Editing an antibody Fv against a bacterial Icd-like protein

The starting design is an antibody Fv that sits against a helix and a neighbouring loop of its target, the bacterial host cell division inhibitor Icd-like protein. All structures and binding changes described here come from computer prediction, and none from laboratory measurement.

Target sequence: MANIFCGKVTRNKTYLVSGYAVTRKGYTRSAQVTVEALSRDDAIIRATAQLCWEGLKYFKALRVLEITTPLISKLH

Starting design: VH: QVQLVQSGAEVKKPGASVKVSCKAFGYTFTDHGIHWVRQAPGQGLEWVGWIEPEIGVTNYAQKFQGRVTMTRDTSISTAYMELSRLRSDDTAVYYCARNGDPGTHIRSLAYWGQGTMVTVSS VL: DIQMTQSPSSVSASVGDRVTIACRASQSVSNYLNWYQQRPGKAPQLLIYAASNLQSGVPSRFSGSGSGTDFTLTINSLQPEDFATYYCQQMKNPPSTFGGGTKLEIK

Here is the predicted structure of the unmutated complex.
Amino acid sequence: MANIFCGKVTRNKTYLVSGYAVTRKGYTRSAQVTVEALSRDDAIIRATAQLCWEGLKYFKALRVLEITTPLISKLH
Amino acid sequence: QVQLVQSGAEVKKPGASVKVSCKAFGYTFTDHGIHWVRQAPGQGLEWVGWIEPEIGVTNYAQKFQGRVTMTRDTSISTAYMELSRLRSDDTAVYYCARNGDPGTHIRSLAYWGQGTMVTVSS
Amino acid sequence: DIQMTQSPSSVSASVGDRVTIACRASQSVSNYLNWYQQRPGKAPQLLIYAASNLQSGVPSRFSGSGSGTDFTLTINSLQPEDFATYYCQQMKNPPSTFGGGTKLEIK
């Protein structure tokens, strides 16, 4: 039996991925990327791809933090 | 010197799949991203997606998510785009294109293949 | 996704004329904006990258300007080989997106 849940879609969560990458001149530098991802492992993949898009290769993720967005209520 | 050579034209029926190849020459294949861009007859350019060939990470435009798969074979310096569940509005020329050189114009499509015509008709 | 709006969709001009083509992004793309030329039956060719830098081999009559959301391609003193379709493209973040194109036709 396939279970299909049609509630509020659990969309990607926001992750801050931090670590080190290599510049085009071969120097290692710190790098941080905020990505929307389904999991911590997915966040590392997406961060690596985003950094490659920007020209920073060989990213080594050291920290993955889920960022909780504050709920905003309507006020007068 | 940099050259991208694509596979030949394809004629497909609706519901089928097509796999287009893009063989790279004149540079280190894993150093540069490969993008796929399509153009329906008489229409503009539409970005389909991208693959980073060293680690195989991809990003696809939302409208192709679930129907497109981009892969590569680094041993033969070749990128592939497979589009499934074809329909008539997938009829287009499909181009592969490489990023510009890192450090100058990586955020550009500096080199283009010759294009592959894919025709989807009943 | 970032929408790219290109105007005009077509323009008629004569050899020797100056033509300006506009491109607007729905949100800032910084200077990560490229221009391409496509002649009939051919693959696109990169003209300008990072908003204003000419690709190698591109004649100096082509120039690009702008940053953020508003960009312009200018062609000074049109030549017969310049009658083609022109596309802008943002490459700030995936997914990349193109403008709808501007067809430049001989009068």

Numbering is sequential along each chain and follows no antibody scheme. Binder residues are labelled VH or VL, and the rest belong to the target.

Target Trp53, on the helix, is surrounded by VH His35, VH Trp47, VH Trp50, VL Met91, VL Pro94 and VL Ser96, and has hydrogen bonds with the backbones of VL Met91 and VL Lys92. CDR-H2 covers Ala49 and Cys52 on the same helix, while VL Asn93 hydrogen bonds to Gln50. In the target loop, Lys57 meets the backbone of VH Thr30 and forms a salt bridge with VH Glu54, which also rests against Tyr58. This design is the first reference, and each step is built on and compared with the reference of the moment.

Step 1 makes VH p.Glu52Ile, and the design ranks lower. The glutamate lies against target Cys52, and isoleucine replaces its flexible, charged side chain with a branched hydrocarbon. The variant cannot be placed reliably on the target, so a preference for an acid here is only an inference. The edit is dropped.

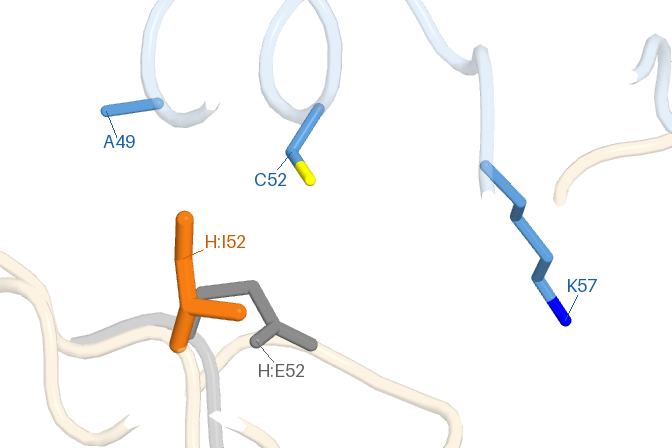
VH p.Glu52Ile is shown with the old side chain in gray, the new one in orange, and target Ala49, Cys52 and Lys57 in blue. Dashes in these pictures mark polar contacts in a single prediction; the text counts only contacts that most of the models share.

Step 2, VH p.Glu54Asp, leaves predicted binding about the same. Aspartate keeps the salt bridge to target Lys57 and the contact with Tyr58, and adds a hydrogen bond to that tyrosine. Either length of acid appears able to reach the lysine. The reference is unchanged.

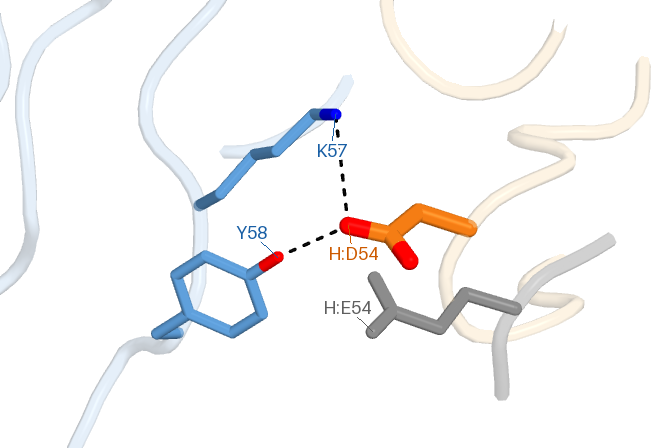
VH p.Glu54Asp is shown beside target Lys57 and Tyr58.

In step 3, VH p.Trp50Tyr is predicted to bind worse. The tryptophan spans target Ala49, Cys52 and Trp53, whereas the tyrosine variant has no dependable bound arrangement. A single ring probably covers this stretch of helix less well than the broad indole, and the tryptophan stays.

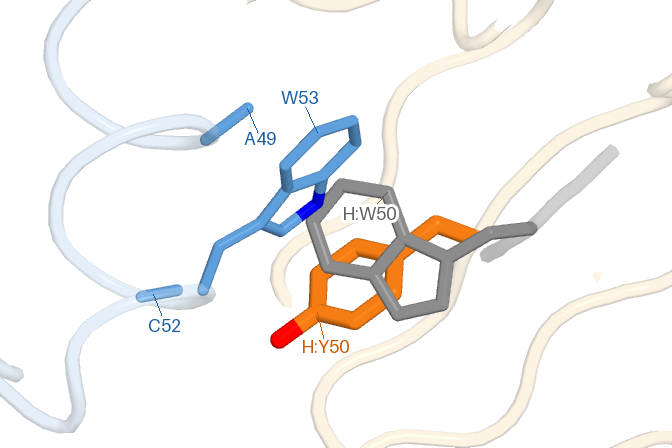
VH p.Trp50Tyr appears with target Ala49, Cys52 and Trp53.

Step 4 introduces VL p.Asn93Thr, and the ranking holds about level. The hydrogen bond to target Gln50 disappears and the threonine only grazes Trp53, which suggests that the bond contributes little. The edit is not kept.

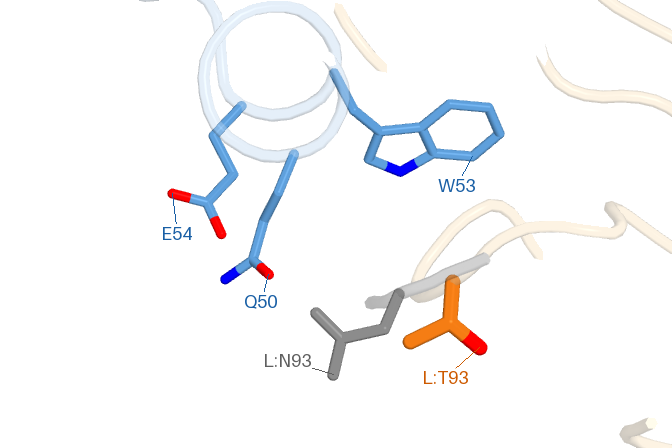
VL p.Asn93Thr is drawn with target Gln50, Trp53 and Glu54.

With VH p.His35Trp in step 5, the modelled interaction gets much weaker. The histidine lies directly against target Trp53, and no trustworthy placement emerges once it is replaced. The larger ring may take up space that the target's own tryptophan needs. The histidine is retained.

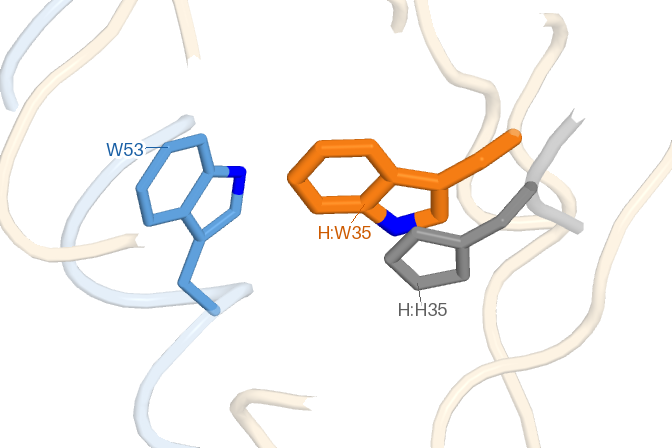
VH p.His35Trp is shown next to target Trp53.

Step 6, VL p.Asn93Asp, ranks about the same as the reference. Like threonine, aspartate gives up the hydrogen bond to target Gln50 and just brushes Trp53. A negative charge seems to be tolerated here without helping, and the reference stands.

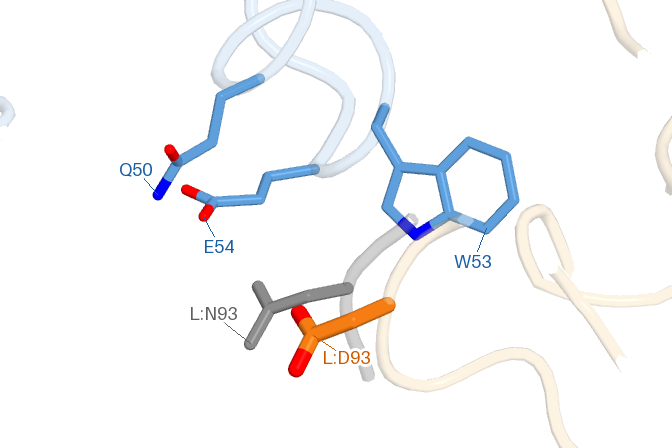
VL p.Asn93Asp appears with target Gln50, Trp53 and Glu54.

Step 7 makes VH p.Gly103Asp in CDR-H3, and predicted binding is stronger. The glycine has only a glancing contact with target Arg24, the aspartate has no persistent contact at all, and the VH Thr30 backbone bond to Lys57 is lost. The contacts therefore do not explain the gain, although longer-range attraction to the positive Arg24 and Lys25 is plausible. This design becomes the reference.

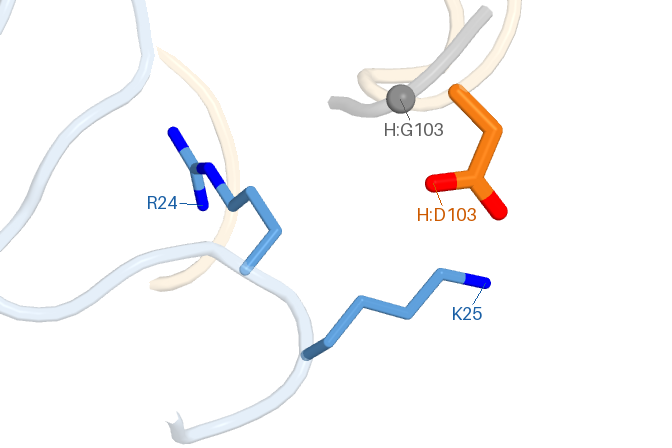
VH p.Gly103Asp is shown with target Arg24 and Lys25.

Step 8 combines VH p.Glu52Asp, VH p.Asp103Arg and VL p.Val29Ile, and the design ranks lower. At VH position 52, contact with target Cys52 gives way to a salt bridge with Lys57. The other two positions make no lasting target contact before or after. Elsewhere, VH Thr30 regains its bond to Lys57, and VH Ile55 settles against Cys52 and Tyr58. Repulsion between the new arginine and the target's basic loop could outweigh these gains, but no single edit can be blamed. All three are dropped.

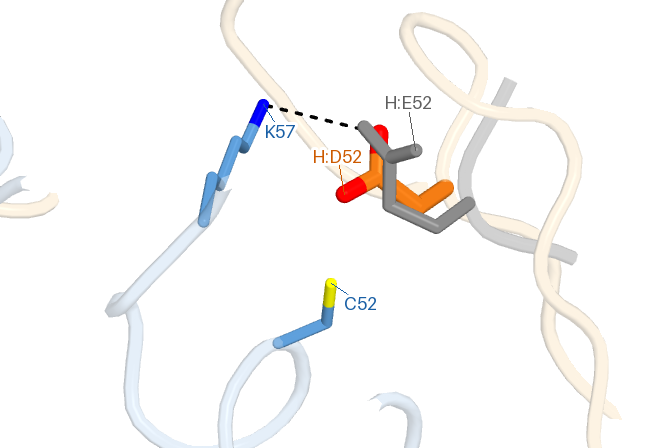
VH p.Glu52Asp is drawn with target Cys52 and Lys57.

In step 9, VH p.Asp103Leu, VL p.Lys92Phe and VL p.Asn93His together make predicted binding weaker. Unlike the aspartate, the leucine rests against target Arg24 and Lys25. VL Phe92 keeps the backbone hydrogen bond to Trp53, and VL His93 skims only Trp53 where the asparagine also skims Gln50. Loss of the negative charge is again a possible cause, though the VL edits cannot be ruled out. None is carried forward.

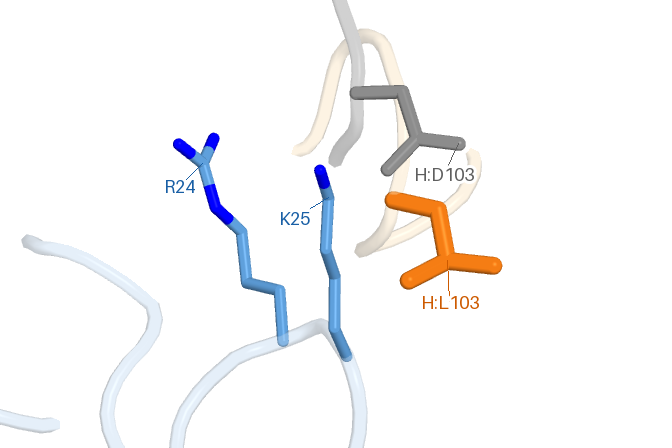
VH p.Asp103Leu appears beside target Arg24 and Lys25.

Step 10 combines VH p.Ile55Val, VH p.Asn99Asp and VL p.Asn53Ser, and the design is predicted to bind better. The isoleucine only grazes target Thr48 and Cys52, while the smaller valine lies against Lys57 and Tyr58. Neither of the other positions holds a contact before or after. VH Glu52 now reaches Lys57 and forms a salt bridge, and VH Arg107 hydrogen bonds to the backbone of Trp53. In exchange, VH Trp50 leaves Ala49, and Trp53 loses its contact with VL Ser96 and its bond to the VL Met91 backbone. A closer fit around Lys57 may account for the gain, but the credit belongs to the edits as a group. All three enter the new reference.

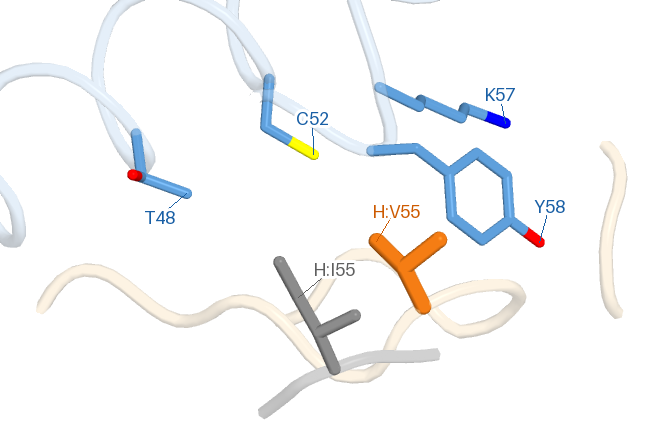
VH p.Ile55Val is shown with target Thr48, Cys52, Lys57 and Tyr58.

Step 11 makes VH p.Glu54Tyr, and the modelled interaction gets weaker. The tyrosine still touches target Lys57 and Tyr58, but lacks the salt bridge to the first and the hydrogen bond to the second. VH Pro102 also moves from Arg24 to Gly55, and VL Met91 recovers its backbone bond to Trp53. Since aspartate is tolerated in step 2, the carboxylate is probably what matters here. The glutamate stays.

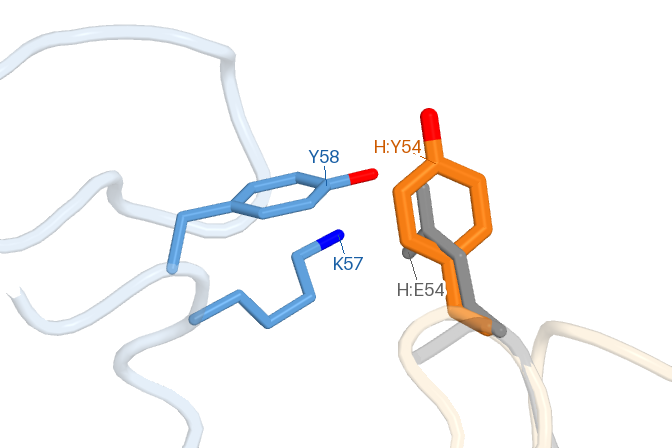
VH p.Glu54Tyr is drawn beside target Lys57 and Tyr58.

Step 12 applies VH p.Glu52Ile to the current reference, and the design ranks far lower. Isoleucine contacts target Thr48 and Cys52 but cannot replace the salt bridge to Lys57, and the Fv shifts on the target. VH Glu54 loses its salt bridge to Lys57 and its hydrogen bond to Tyr58, and VH Val55 comes away from Tyr58. New contacts form between VH Asp31 and Tyr58, VH Ile106 and Gly55, and VH Arg107 and target Glu54, without making up the loss. Together with step 1, this suggests that the acid helps hold CDR-H2 in position. The edit is dropped.

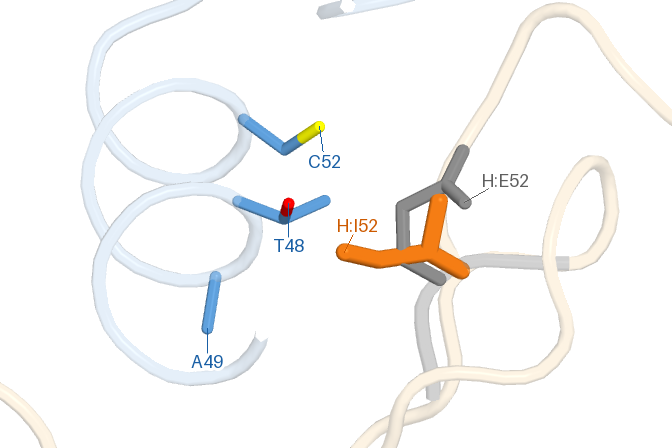
VH p.Glu52Ile is shown with target Thr48, Ala49 and Cys52, with the old binder superimposed on the new pose.

In step 13, VL p.Asn93Lys leaves the modelled interaction essentially unchanged. Lysine brushes target Gln50 and Trp53 just as asparagine does, and the return of the VL Met91 backbone bond to Trp53 brings no evident benefit. The reference stays as it is.

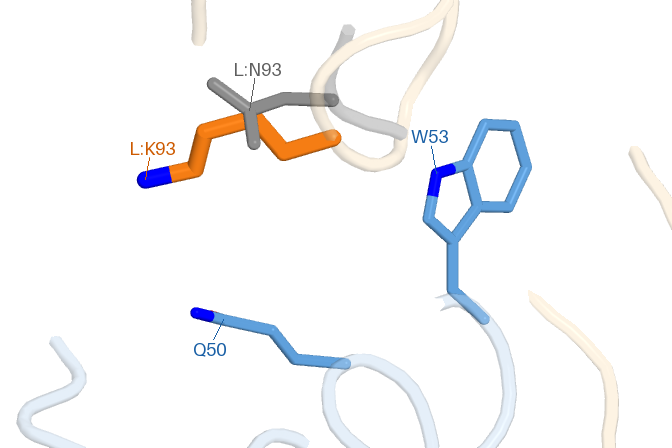
VL p.Asn93Lys appears with target Gln50 and Trp53.

Step 14, VL p.Asn93Trp, ranks about level with the reference. Even this large ring makes only the same marginal contact with target Gln50 and Trp53. Such indifference to size and charge suggests a position on the rim of the interface. The asparagine is retained.

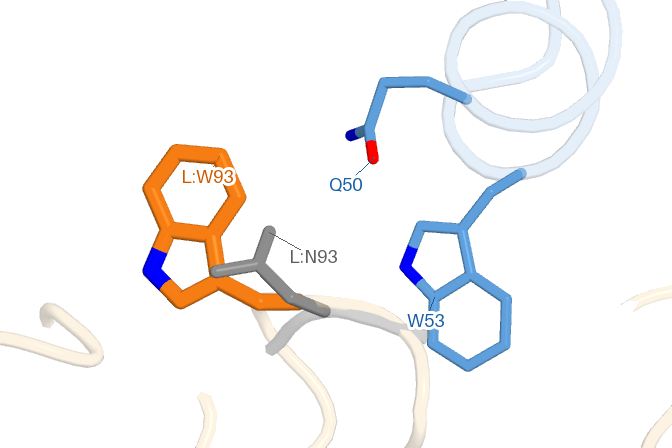
VL p.Asn93Trp is drawn with target Gln50 and Trp53.

With VH p.Asn59Asp in step 15, the modelled interaction gets stronger. The asparagine hardly reaches target Ala49, while the aspartate sits against it. The two side chains are nearly the same size, so the charge presumably alters local positioning or the wider electrostatics, although no salt bridge appears. This design becomes the reference.

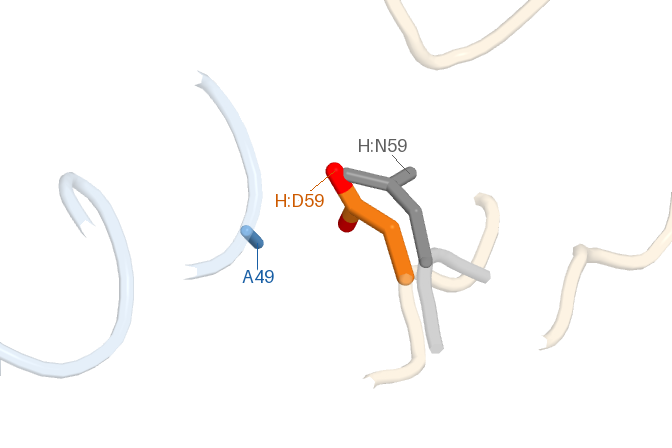
VH p.Asn59Asp is shown next to target Ala49.

Step 16 combines VH p.Val55Ile, VH p.Asp59Asn and VH p.Asp103Ser, and predicted binding is weaker. The isoleucine keeps the contacts with target Lys57 and Tyr58 and adds Cys52, while the asparagine loses hold of Ala49. In the reference, VH Asp103 by now forms a salt bridge with Arg24, and serine touches that arginine without pairing with its charge. VH Asp101 also comes against Arg24, and VH Val57 leaves Thr48. Removing two acids is a plausible cause, in line with steps 7 and 15, but the edits are not separated here. None is kept.

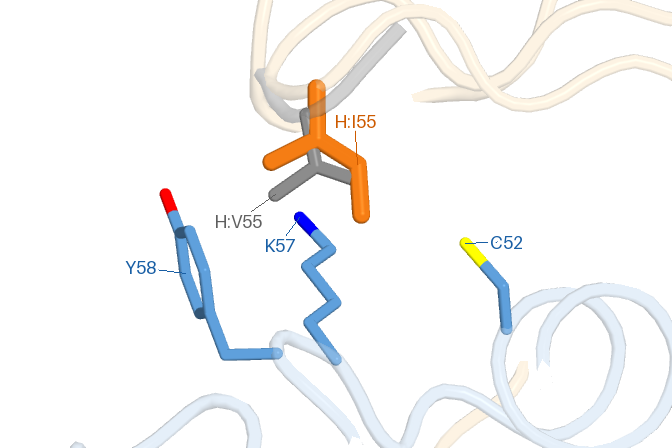
VH p.Val55Ile appears with target Cys52, Lys57 and Tyr58.

The best design overall is the reference from step 15, carrying VH p.Ile55Val, VH p.Asn59Asp, VH p.Asn99Asp, VH p.Gly103Asp and VL p.Asn53Ser. It ranks far higher than the start, and its interface is predicted with moderate confidence.

Final design: VH: QVQLVQSGAEVKKPGASVKVSCKAFGYTFTDHGIHWVRQAPGQGLEWVGWIEPEVGVTDYAQKFQGRVTMTRDTSISTAYMELSRLRSDDTAVYYCARDGDPDTHIRSLAYWGQGTMVTVSS VL: DIQMTQSPSSVSASVGDRVTIACRASQSVSNYLNWYQQRPGKAPQLLIYAASSLQSGVPSRFSGSGSGTDFTLTINSLQPEDFATYYCQQMKNPPSTFGGGTKLEIK

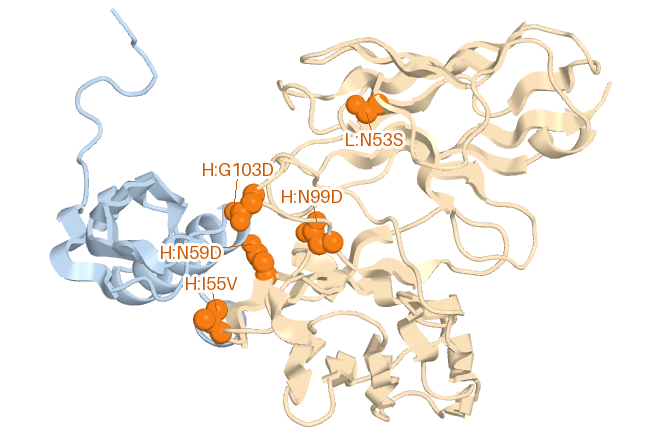
The whole final complex is shown with the target in pale blue, the binder in pale orange, and the side chains that differ from the start as orange spheres.

The predictions favor a binder that encloses target Trp53 and offers acids to the basic residues nearby. VH His35, VH Trp50, VH Arg107, VL Met91 and VL Pro94 form the enclosure, supported by hydrogen bonds from VH Arg107 and the VL Lys92 backbone. It appears to need a modest side chain at VH position 35 and a broad ring at VH position 50. Target Lys57 and Tyr58 are served by VH Glu52 and an acid of either length at VH position 54, with the compact VH Val55 alongside, though that valine is never tested alone. VH Val57 and VH Asp59 cover the helix around Ala49, and aspartate is favored at VH position 103, where it ends up paired with Arg24.

The changes to avoid, by the same predictions, are crowding target Trp53, shrinking VH Trp50, and replacing the acids facing Lys57 with hydrophobic or aromatic side chains. Every combination that removes VH Asp103 also ranks lower. VL position 93 accepts small, large and charged side chains, but none of those tried improves predicted binding.